User: The target is a FaeA/PapI family transcriptional regulator from Escherichia coli: MNKNIAENIISFMEGQKKSAGRTFFSSREIAGAISLTVHQVRTGLEMLQAAGVVEKVKVRGENAWRWYLF

The starting binder is a nanobody: QVQLVESGGGLVQAGASLRLSCAASGSISSGRPLFVGWYRQAPGKQRELVAAINVVRSSINYADSVKGRFTISRDRAKNMVYLQMNSLKPEDTAVYYCNFNVLFGQILDVSWGQGTQVTVSS

The predicted pose of the binder on its target:
């Protein structure tokens, strides 16, 4: 269950990196793109963070956290 | 903060080569570079990725339209990034921007240069 969510998140993020060079994302943006709740996406991102695939960062000059894809 | 200055743009004929340079200065030496890339923006178009180095994964990505013609490279010691542009086409005409993503603790610094114009005439 959570493994499939993490796979969907990575598929989206890697696709965006390959096509548009995007390397950081909000949970809300990901949730909208893969049709999941923000809570489901955060849970998947926390799994990916523990695996060293993503990291939570604060972009300089912004007032919100983002998820950076390594 | 990290400051970026691009150079090497110009007006050339189709088929020519150019080499773009990007010099990073400022606080770059105290941060962890994660991503270094070149983007371009043509008039009336959205900015698009041209070439990038994923520093963490040691991998390189190119836009399909430039594969085999453009090469990105990096001199870590000098904090320089280069874009070798061969077999230039009129479609490559754009302002080219250097981009660094540098991590300082958990603060991500996303820095852009001023851009350098590349114009390719037929």
């Amino acid at each position: 269950m959570n493994k499939n969510i993490a796979e969907n998140i990575i598929s989206f993020m890697e696709g965006q990196k390959k096509s548009a060079g995007r390397t950081f994302f909000s949970s809300r943006e990901i949730a909208g793109a893969i049709s999941l709740t923000v809570h489901q996406v955060r849970t998947g991102l926390e799994m990916l963070q523990a695996a060293g695939v993503v990291e939570k960062v604060k972009v300089r000059g912004e007032n919100a956290w983002r998820w950076y894809l390594f | 903060q990290v400051q970026l200055v691009e150079s090497g743009g110009g007006l050339v004929q189709a088929g020519a080569s150019l080499r773009l340079s990007c010099a990073a200065s400022g606080s770059i030496s105290s941060g962890r570079p994660l991503f270094v890339g070149w983007y371009r923006q043509a008039p009336g178009k959205q900015r698009e990725l041209v070439a990038a180095i994923n520093v963490v994964r040691s991998s390189i990505n190119y836009a399909d339209s430039v594969k085999g013609r453009f090469t990105i490279s990096r001199d870590r010691a000098k904090n320089m990034v280069y874009l070798q542009m061969n077999s230039l086409k009129p479609e490559d005409t754009a302002v080219y921007y250097c981009n660094f993503n540098v991590l300082f603790g958990q603060i991500l610094d996303v820095s852009w240069g001023q851009g350098t114009q590349v114009t390719v005439s037929s």

How does it sit on the target?

Model: Every structure and binding outcome here is computed, and none is measured. Numbering runs sequentially along each chain, with no antibody scheme.

CDR3 lies along a target strand. The binder's Gln106 and Leu108 pair their backbones with the target's Lys58, and Leu108 does so with Arg60 too. Leu108's side chain nestles among the target's Phe24, Val57, Val59 and Tyr68. Also in CDR3, Leu103 touches Val57, Ile107 and Asp109 meet Arg60, and Asn101 hydrogen-bonds to Thr23. From the other loops, Leu34, Val56 and Arg57 gather around the target's Phe70, with Arg57 forming a salt bridge to its Glu14.

User: What does L34R do in CDR1?

Model: Predicted affinity is much lower than for the starting design. Leu34 rests against the target's Tyr68 and Phe70. Arginine keeps Phe70 and gains a salt bridge to Glu55, but loses Tyr68. New contacts also appear elsewhere, including a salt bridge from the binder's Asp64 to the target's Lys18, yet they apparently cannot make up for losing a compact hydrophobic side chain beside these rings.

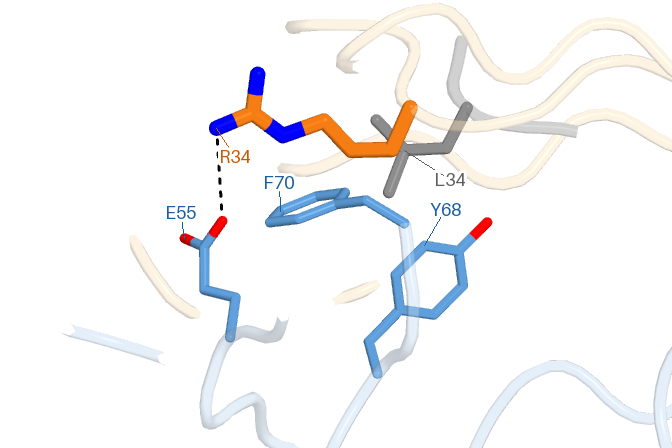
L34R is shown with the target's Glu55, Tyr68 and Phe70, with the old side chain gray, the new one orange and target residues blue. The close-ups each come from a single predicted structure, whose polar contacts are dashed; the text counts only contacts that most of the models share.

User: And L108M in CDR3?

Model: This mutant ranks worse. Methionine keeps leucine's hydrophobic partners and backbone bonds, while the binder's Asn101 trades its hydrogen bond to Thr23 for contact with Phe24. That trade, or methionine's greater flexibility, may be the cost.

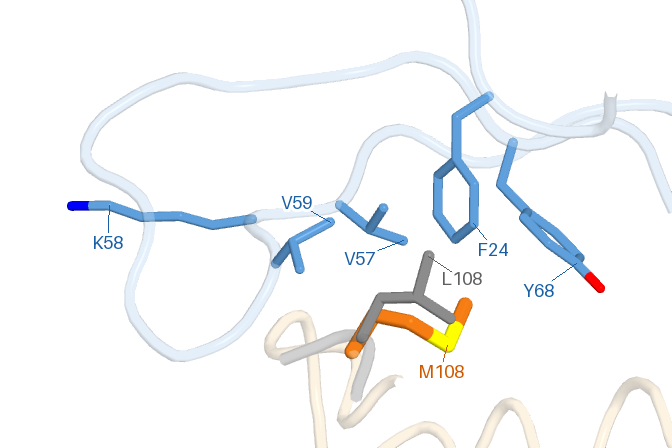
L108M is shown with the target's Phe24, Val57, Lys58, Val59 and Tyr68.

User: How about D109E next door?

Model: It ranks about level with the current lead, still the starting design. Either acid forms a salt bridge with the target's Arg60, and the longer glutamate also leans against it, to no evident benefit. Asp109 stays.

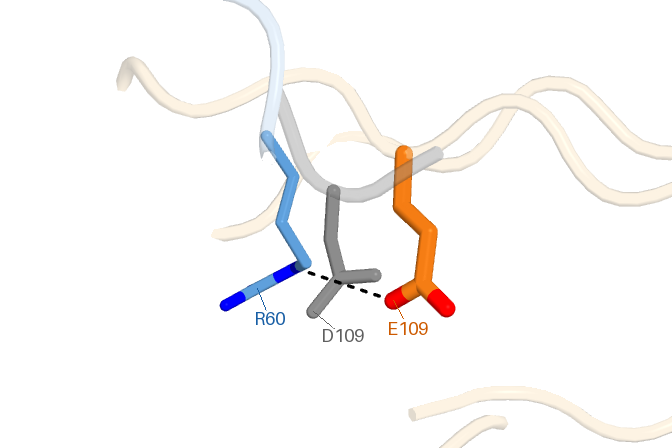
D109E is shown with the target's Arg60.

User: What happens with L103P?

Model: The swap is computed to be highly unfavorable. Leu103 touches the target's Val57, whereas the proline mutant cannot be placed on the target with confidence. Proline restricts the backbone and lacks an amide hydrogen, so it may distort CDR3.

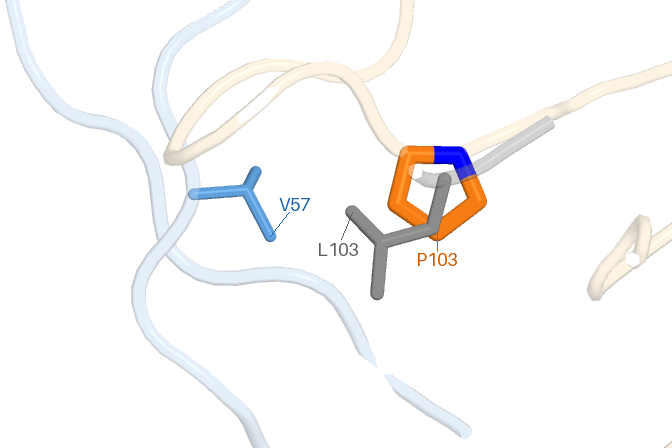
L103P, laid onto the earlier design's pose, is shown with the target's Val57.

User: And F104Y?

Model: Predicted affinity is essentially unchanged. Both rings only graze the target's Arg60, so the added hydroxyl seems to have little to do. Phe104 is retained.

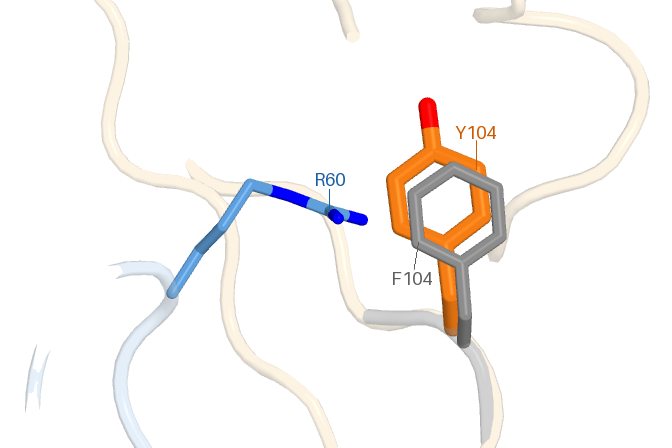
F104Y is shown with the target's Arg60.

User: Back in CDR1, what about L34I?

Model: It comes out about even in the prediction, and Leu34 stays. Isoleucine covers the target's Tyr68 and Phe70 as leucine does. Set beside the arginine result, this suggests that hydrophobic character matters more here than exact branching.

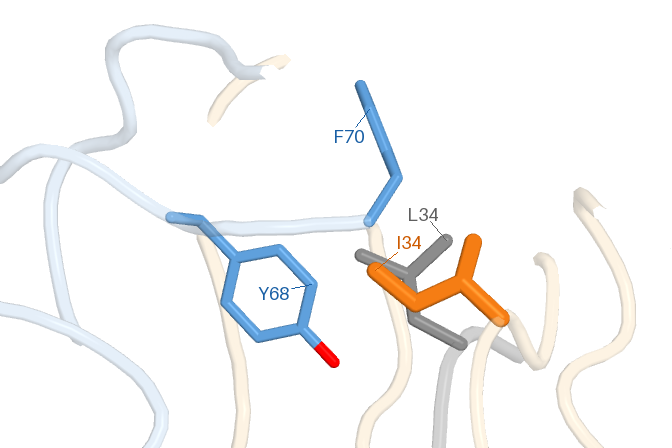
L34I is shown with the target's Tyr68 and Phe70.

User: How does L108E fare?

Model: It is a far poorer predicted binder. Leucine's hydrophobic contacts and backbone pairing give way to a model with no reliable binding position. Burying a carboxylate among the target's Phe24, Val57, Val59 and Tyr68 would probably cost too much in lost hydration.

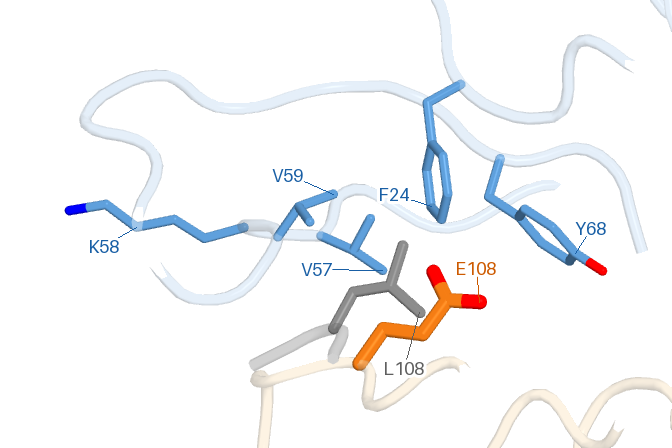
L108E is shown with the target's Phe24, Val57, Lys58, Val59 and Tyr68.

User: What about L103Y?

Model: This one comes out behind in the prediction. Tyrosine still touches the target's Val57, so the contacts do not explain the drop. A broad, flat ring may simply fit less well than leucine.

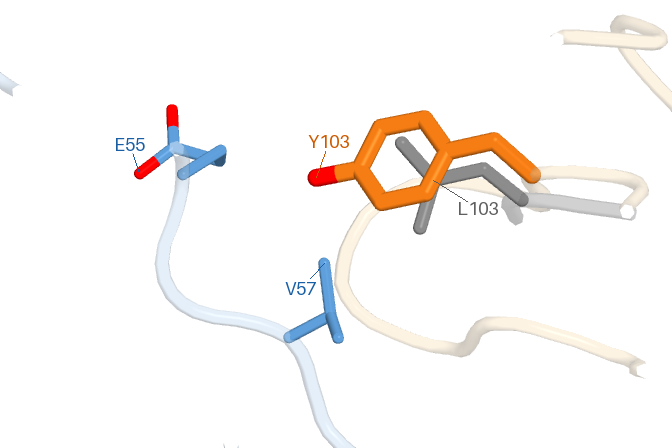
L103Y is shown with the target's Glu55 and Val57.

User: What does I107A do in CDR3?

Model: The mutant ranks far worse. Ile107 lies against the target's Arg60, and with alanine the pose becomes uncertain. Isoleucine's bulk and preference for an extended backbone may steady this stretch between Gln106 and Leu108, which both pair with the target.

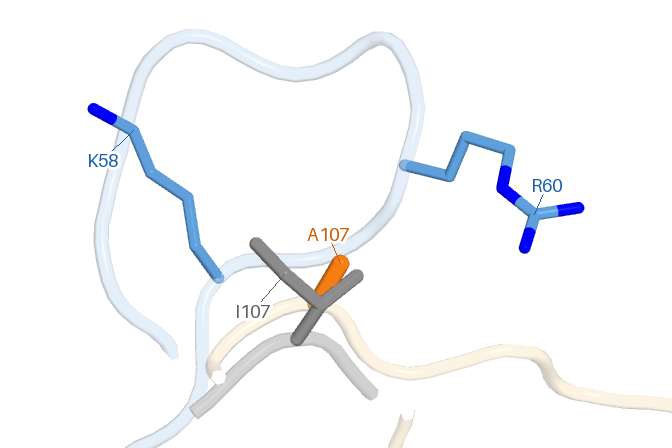
I107A is shown with the target's Lys58 and Arg60.

User: And N101T, near the base of CDR3?

Model: Predicted affinity is lower. Asn101 hydrogen-bonds to the target's Thr23 and contacts Tyr68, while threonine loses the bond and only brushes Tyr68. Its hydroxyl probably sits too near the backbone to reach.

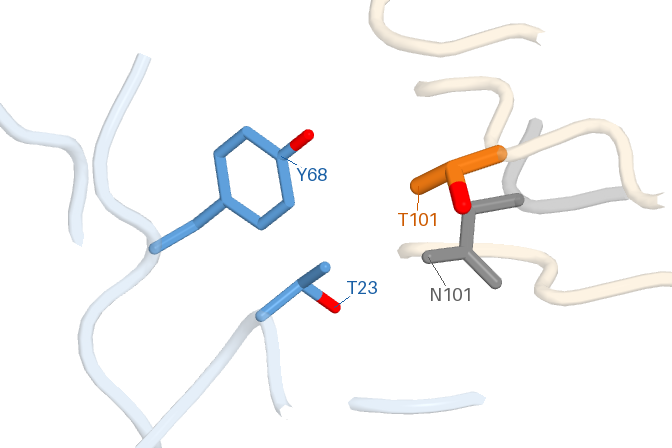
N101T is shown with the target's Thr23 and Tyr68.

User: What about N101E?

Model: It comes out ahead in the prediction and becomes the current lead. Glutamate keeps the hydrogen bond to the target's Thr23, sits against that residue, and now hydrogen-bonds to Tyr68 as well. Its extra length plausibly brings both partners within reach.

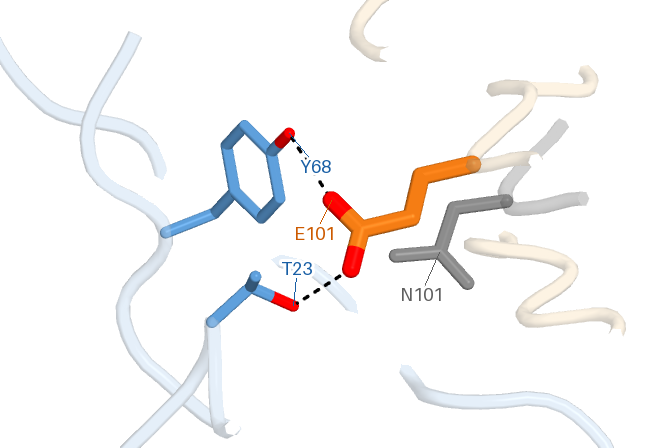
N101E is shown with the target's Thr23 and Tyr68.

User: With Glu101 in place, what does L108Q do?

Model: It ranks far worse than the current lead. Glutamine preserves the backbone pairing and touches the target's Phe24, Val57 and Tyr68, but loses Val59, and the binder's Leu103 slips off Val57. Even an uncharged polar group seems ill suited to this hydrophobic patch.

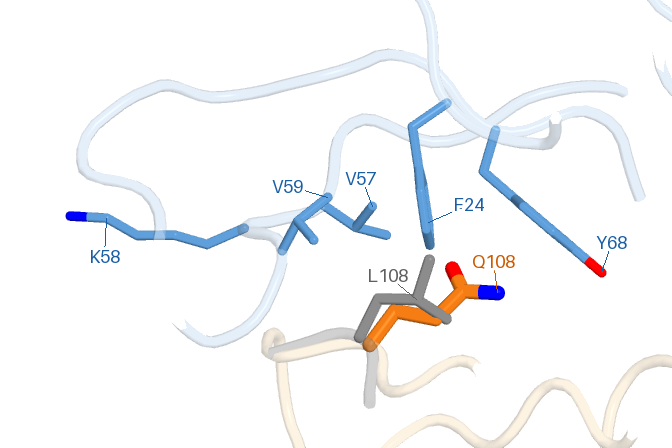
L108Q is shown with the target's Phe24, Val57, Lys58, Val59 and Tyr68.

User: And L108V?

Model: Valine makes a poorer predicted binder. It touches the target's Phe24 and Val57 but gives up Val59, Tyr68 and the backbone bond to Arg60. The binder's Leu103 also loses Val57, although Glu101 gains a salt bridge to the target's Lys17. Valine is likely too short to fill leucine's place.

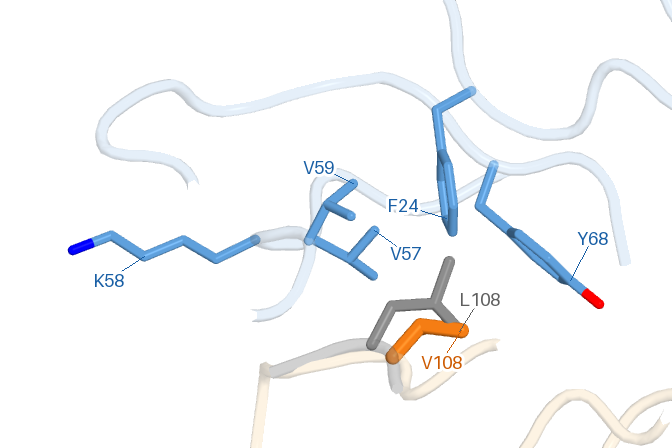
L108V is shown with the target's Phe24, Val57, Lys58, Val59 and Tyr68.

User: How does L103D compare?

Model: Predicted affinity is much lower. Where leucine meets the target's Val57, aspartate holds no lasting contact, and the binder's Gln106 loses the target's Trp65. A short, charged side chain offers little to a valine, and the neighboring part of the loop may loosen as a result.

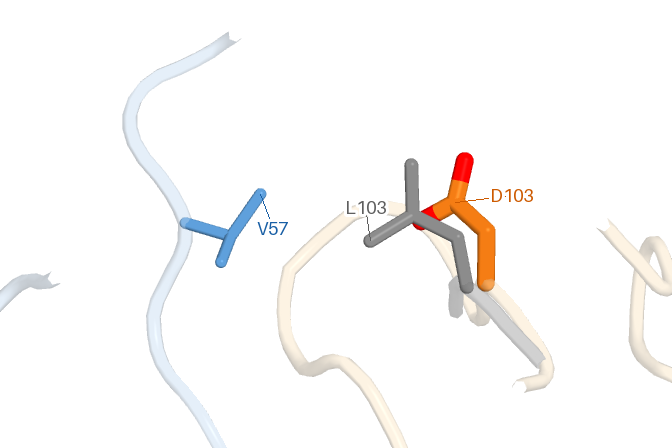
L103D is shown with the target's Val57.

User: What about E101H?

Model: It ranks about the same, so Glu101 stays. Histidine also hydrogen-bonds to the target's Thr23 and Tyr68 and adds close contact with the latter, while the binder's Phe35 loses the target's Lys17. Reaching both hydroxyls seems to matter more than carrying a negative charge.

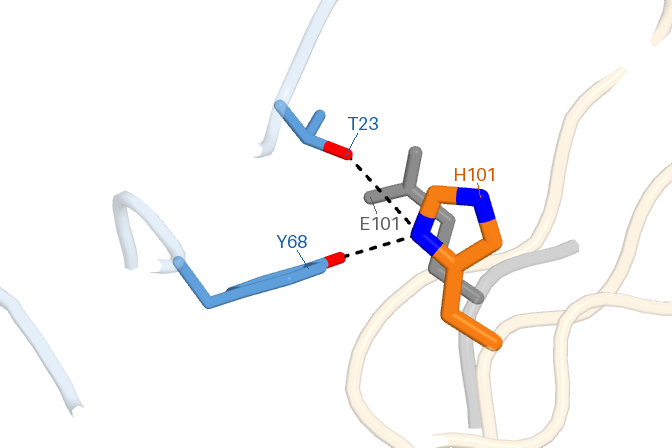
E101H is shown with the target's Thr23 and Tyr68.

User: And E101P?

Model: That swap is computed to be strongly unfavorable, and no dependable pose emerges. Proline's side chain cannot make glutamate's hydrogen bonds to the target's Thr23 and Tyr68, and it may also bend the base of CDR3.

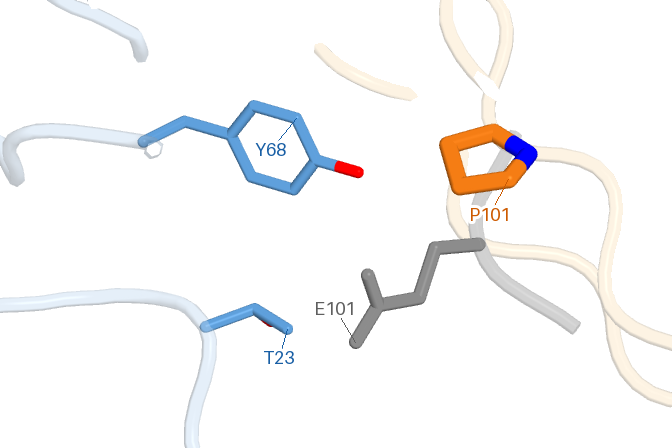
E101P is shown with the target's Thr23 and Tyr68.

User: What happens with I107E?

Model: The mutant comes out behind in the prediction. Like isoleucine, glutamate lies against the target's Arg60, but it forms no salt bridge despite the opposite charge. Together with alanine's result, this suggests that a bulky, branched hydrophobic side chain suits the position.

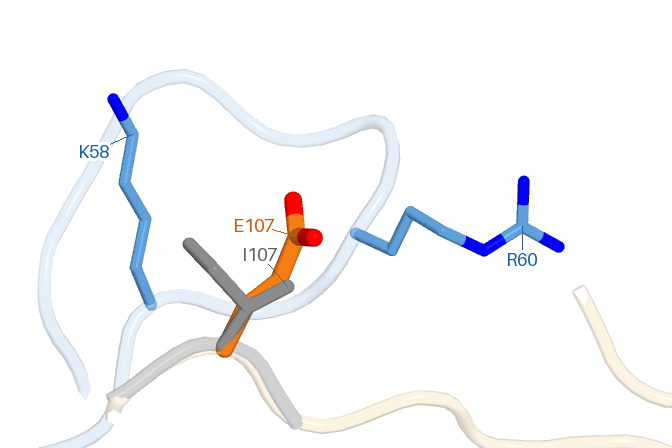
I107E is shown with the target's Lys58 and Arg60.

User: How about L103F?

Model: It ranks worse. Phenylalanine keeps the contact with the target's Val57, but the binder's Leu34 loses Phe70, while its Trp112 picks up the target's Gly21. Since tyrosine also trails leucine, the ring itself is the likely problem, perhaps because it shifts how the binder sits.

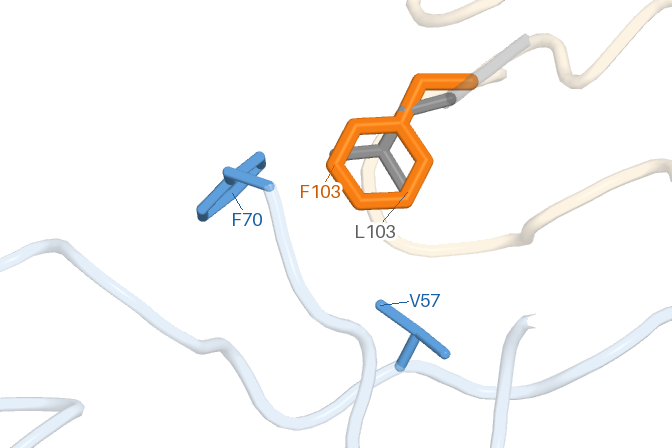
L103F is shown with the target's Val57 and Phe70.

User: What does N54D do in CDR2?

Model: Predicted affinity is higher, and this mutant becomes the current lead. Asn54 only skims the target's Phe70, whereas aspartate forms a salt bridge with Lys17 on a target helix. The binder's Phe35 also gains contact with Gly21. The new charge pair probably outweighs the drawbacks: the binder's Arg57 no longer rests on Phe70 and now sits near the like-charged Lys17.

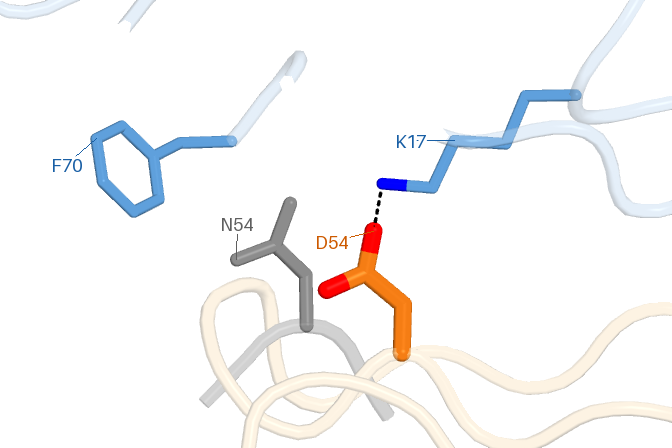
N54D is shown with the target's Lys17 and Phe70.

User: Which design is best overall, and what does this target want from a binder?

Model: The best design carries N101E and N54D and ranks far better than the start, with a confidently predicted interface.

Its sequence is: QVQLVESGGGLVQAGASLRLSCAASGSISSGRPLFVGWYRQAPGKQRELVAAIDVVRSSINYADSVKGRFTISRDRAKNMVYLQMNSLKPEDTAVYYCNFEVLFGQILDVSWGQGTQVTVSS

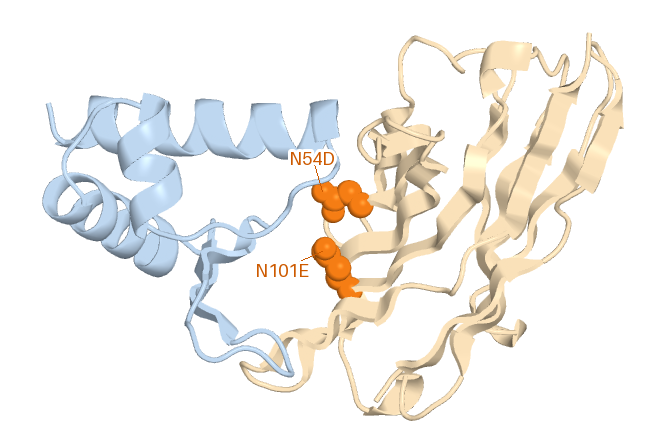
The whole final complex is shown with the target pale blue, the binder pale orange and the side chains that differ from the start as orange spheres.

The predictions favor a CDR3 that pairs its backbone with the target's Lys58 and Arg60 and sets Leu108 among Phe24, Val57, Val59 and Tyr68. Leucine beats every alternative tried there, as it does at binder position 103 beside Val57. Position 107 prefers isoleucine against Arg60, and position 34 takes leucine or isoleucine against Tyr68 and Phe70.

Around this hydrophobic core, the predictions reward well-placed polar groups: glutamate or histidine at binder position 101 to reach the target's Thr23 and Tyr68, and aspartate at 54 to pair with Lys17. Either acid serves at 109, and either phenylalanine or tyrosine at 104.

They argue against charge at binder positions 34, 103, 107 and 108, glutamine or methionine at 108, rings at 103, shorter-reaching side chains at 101, 107 and 108, and proline at 101 or 103.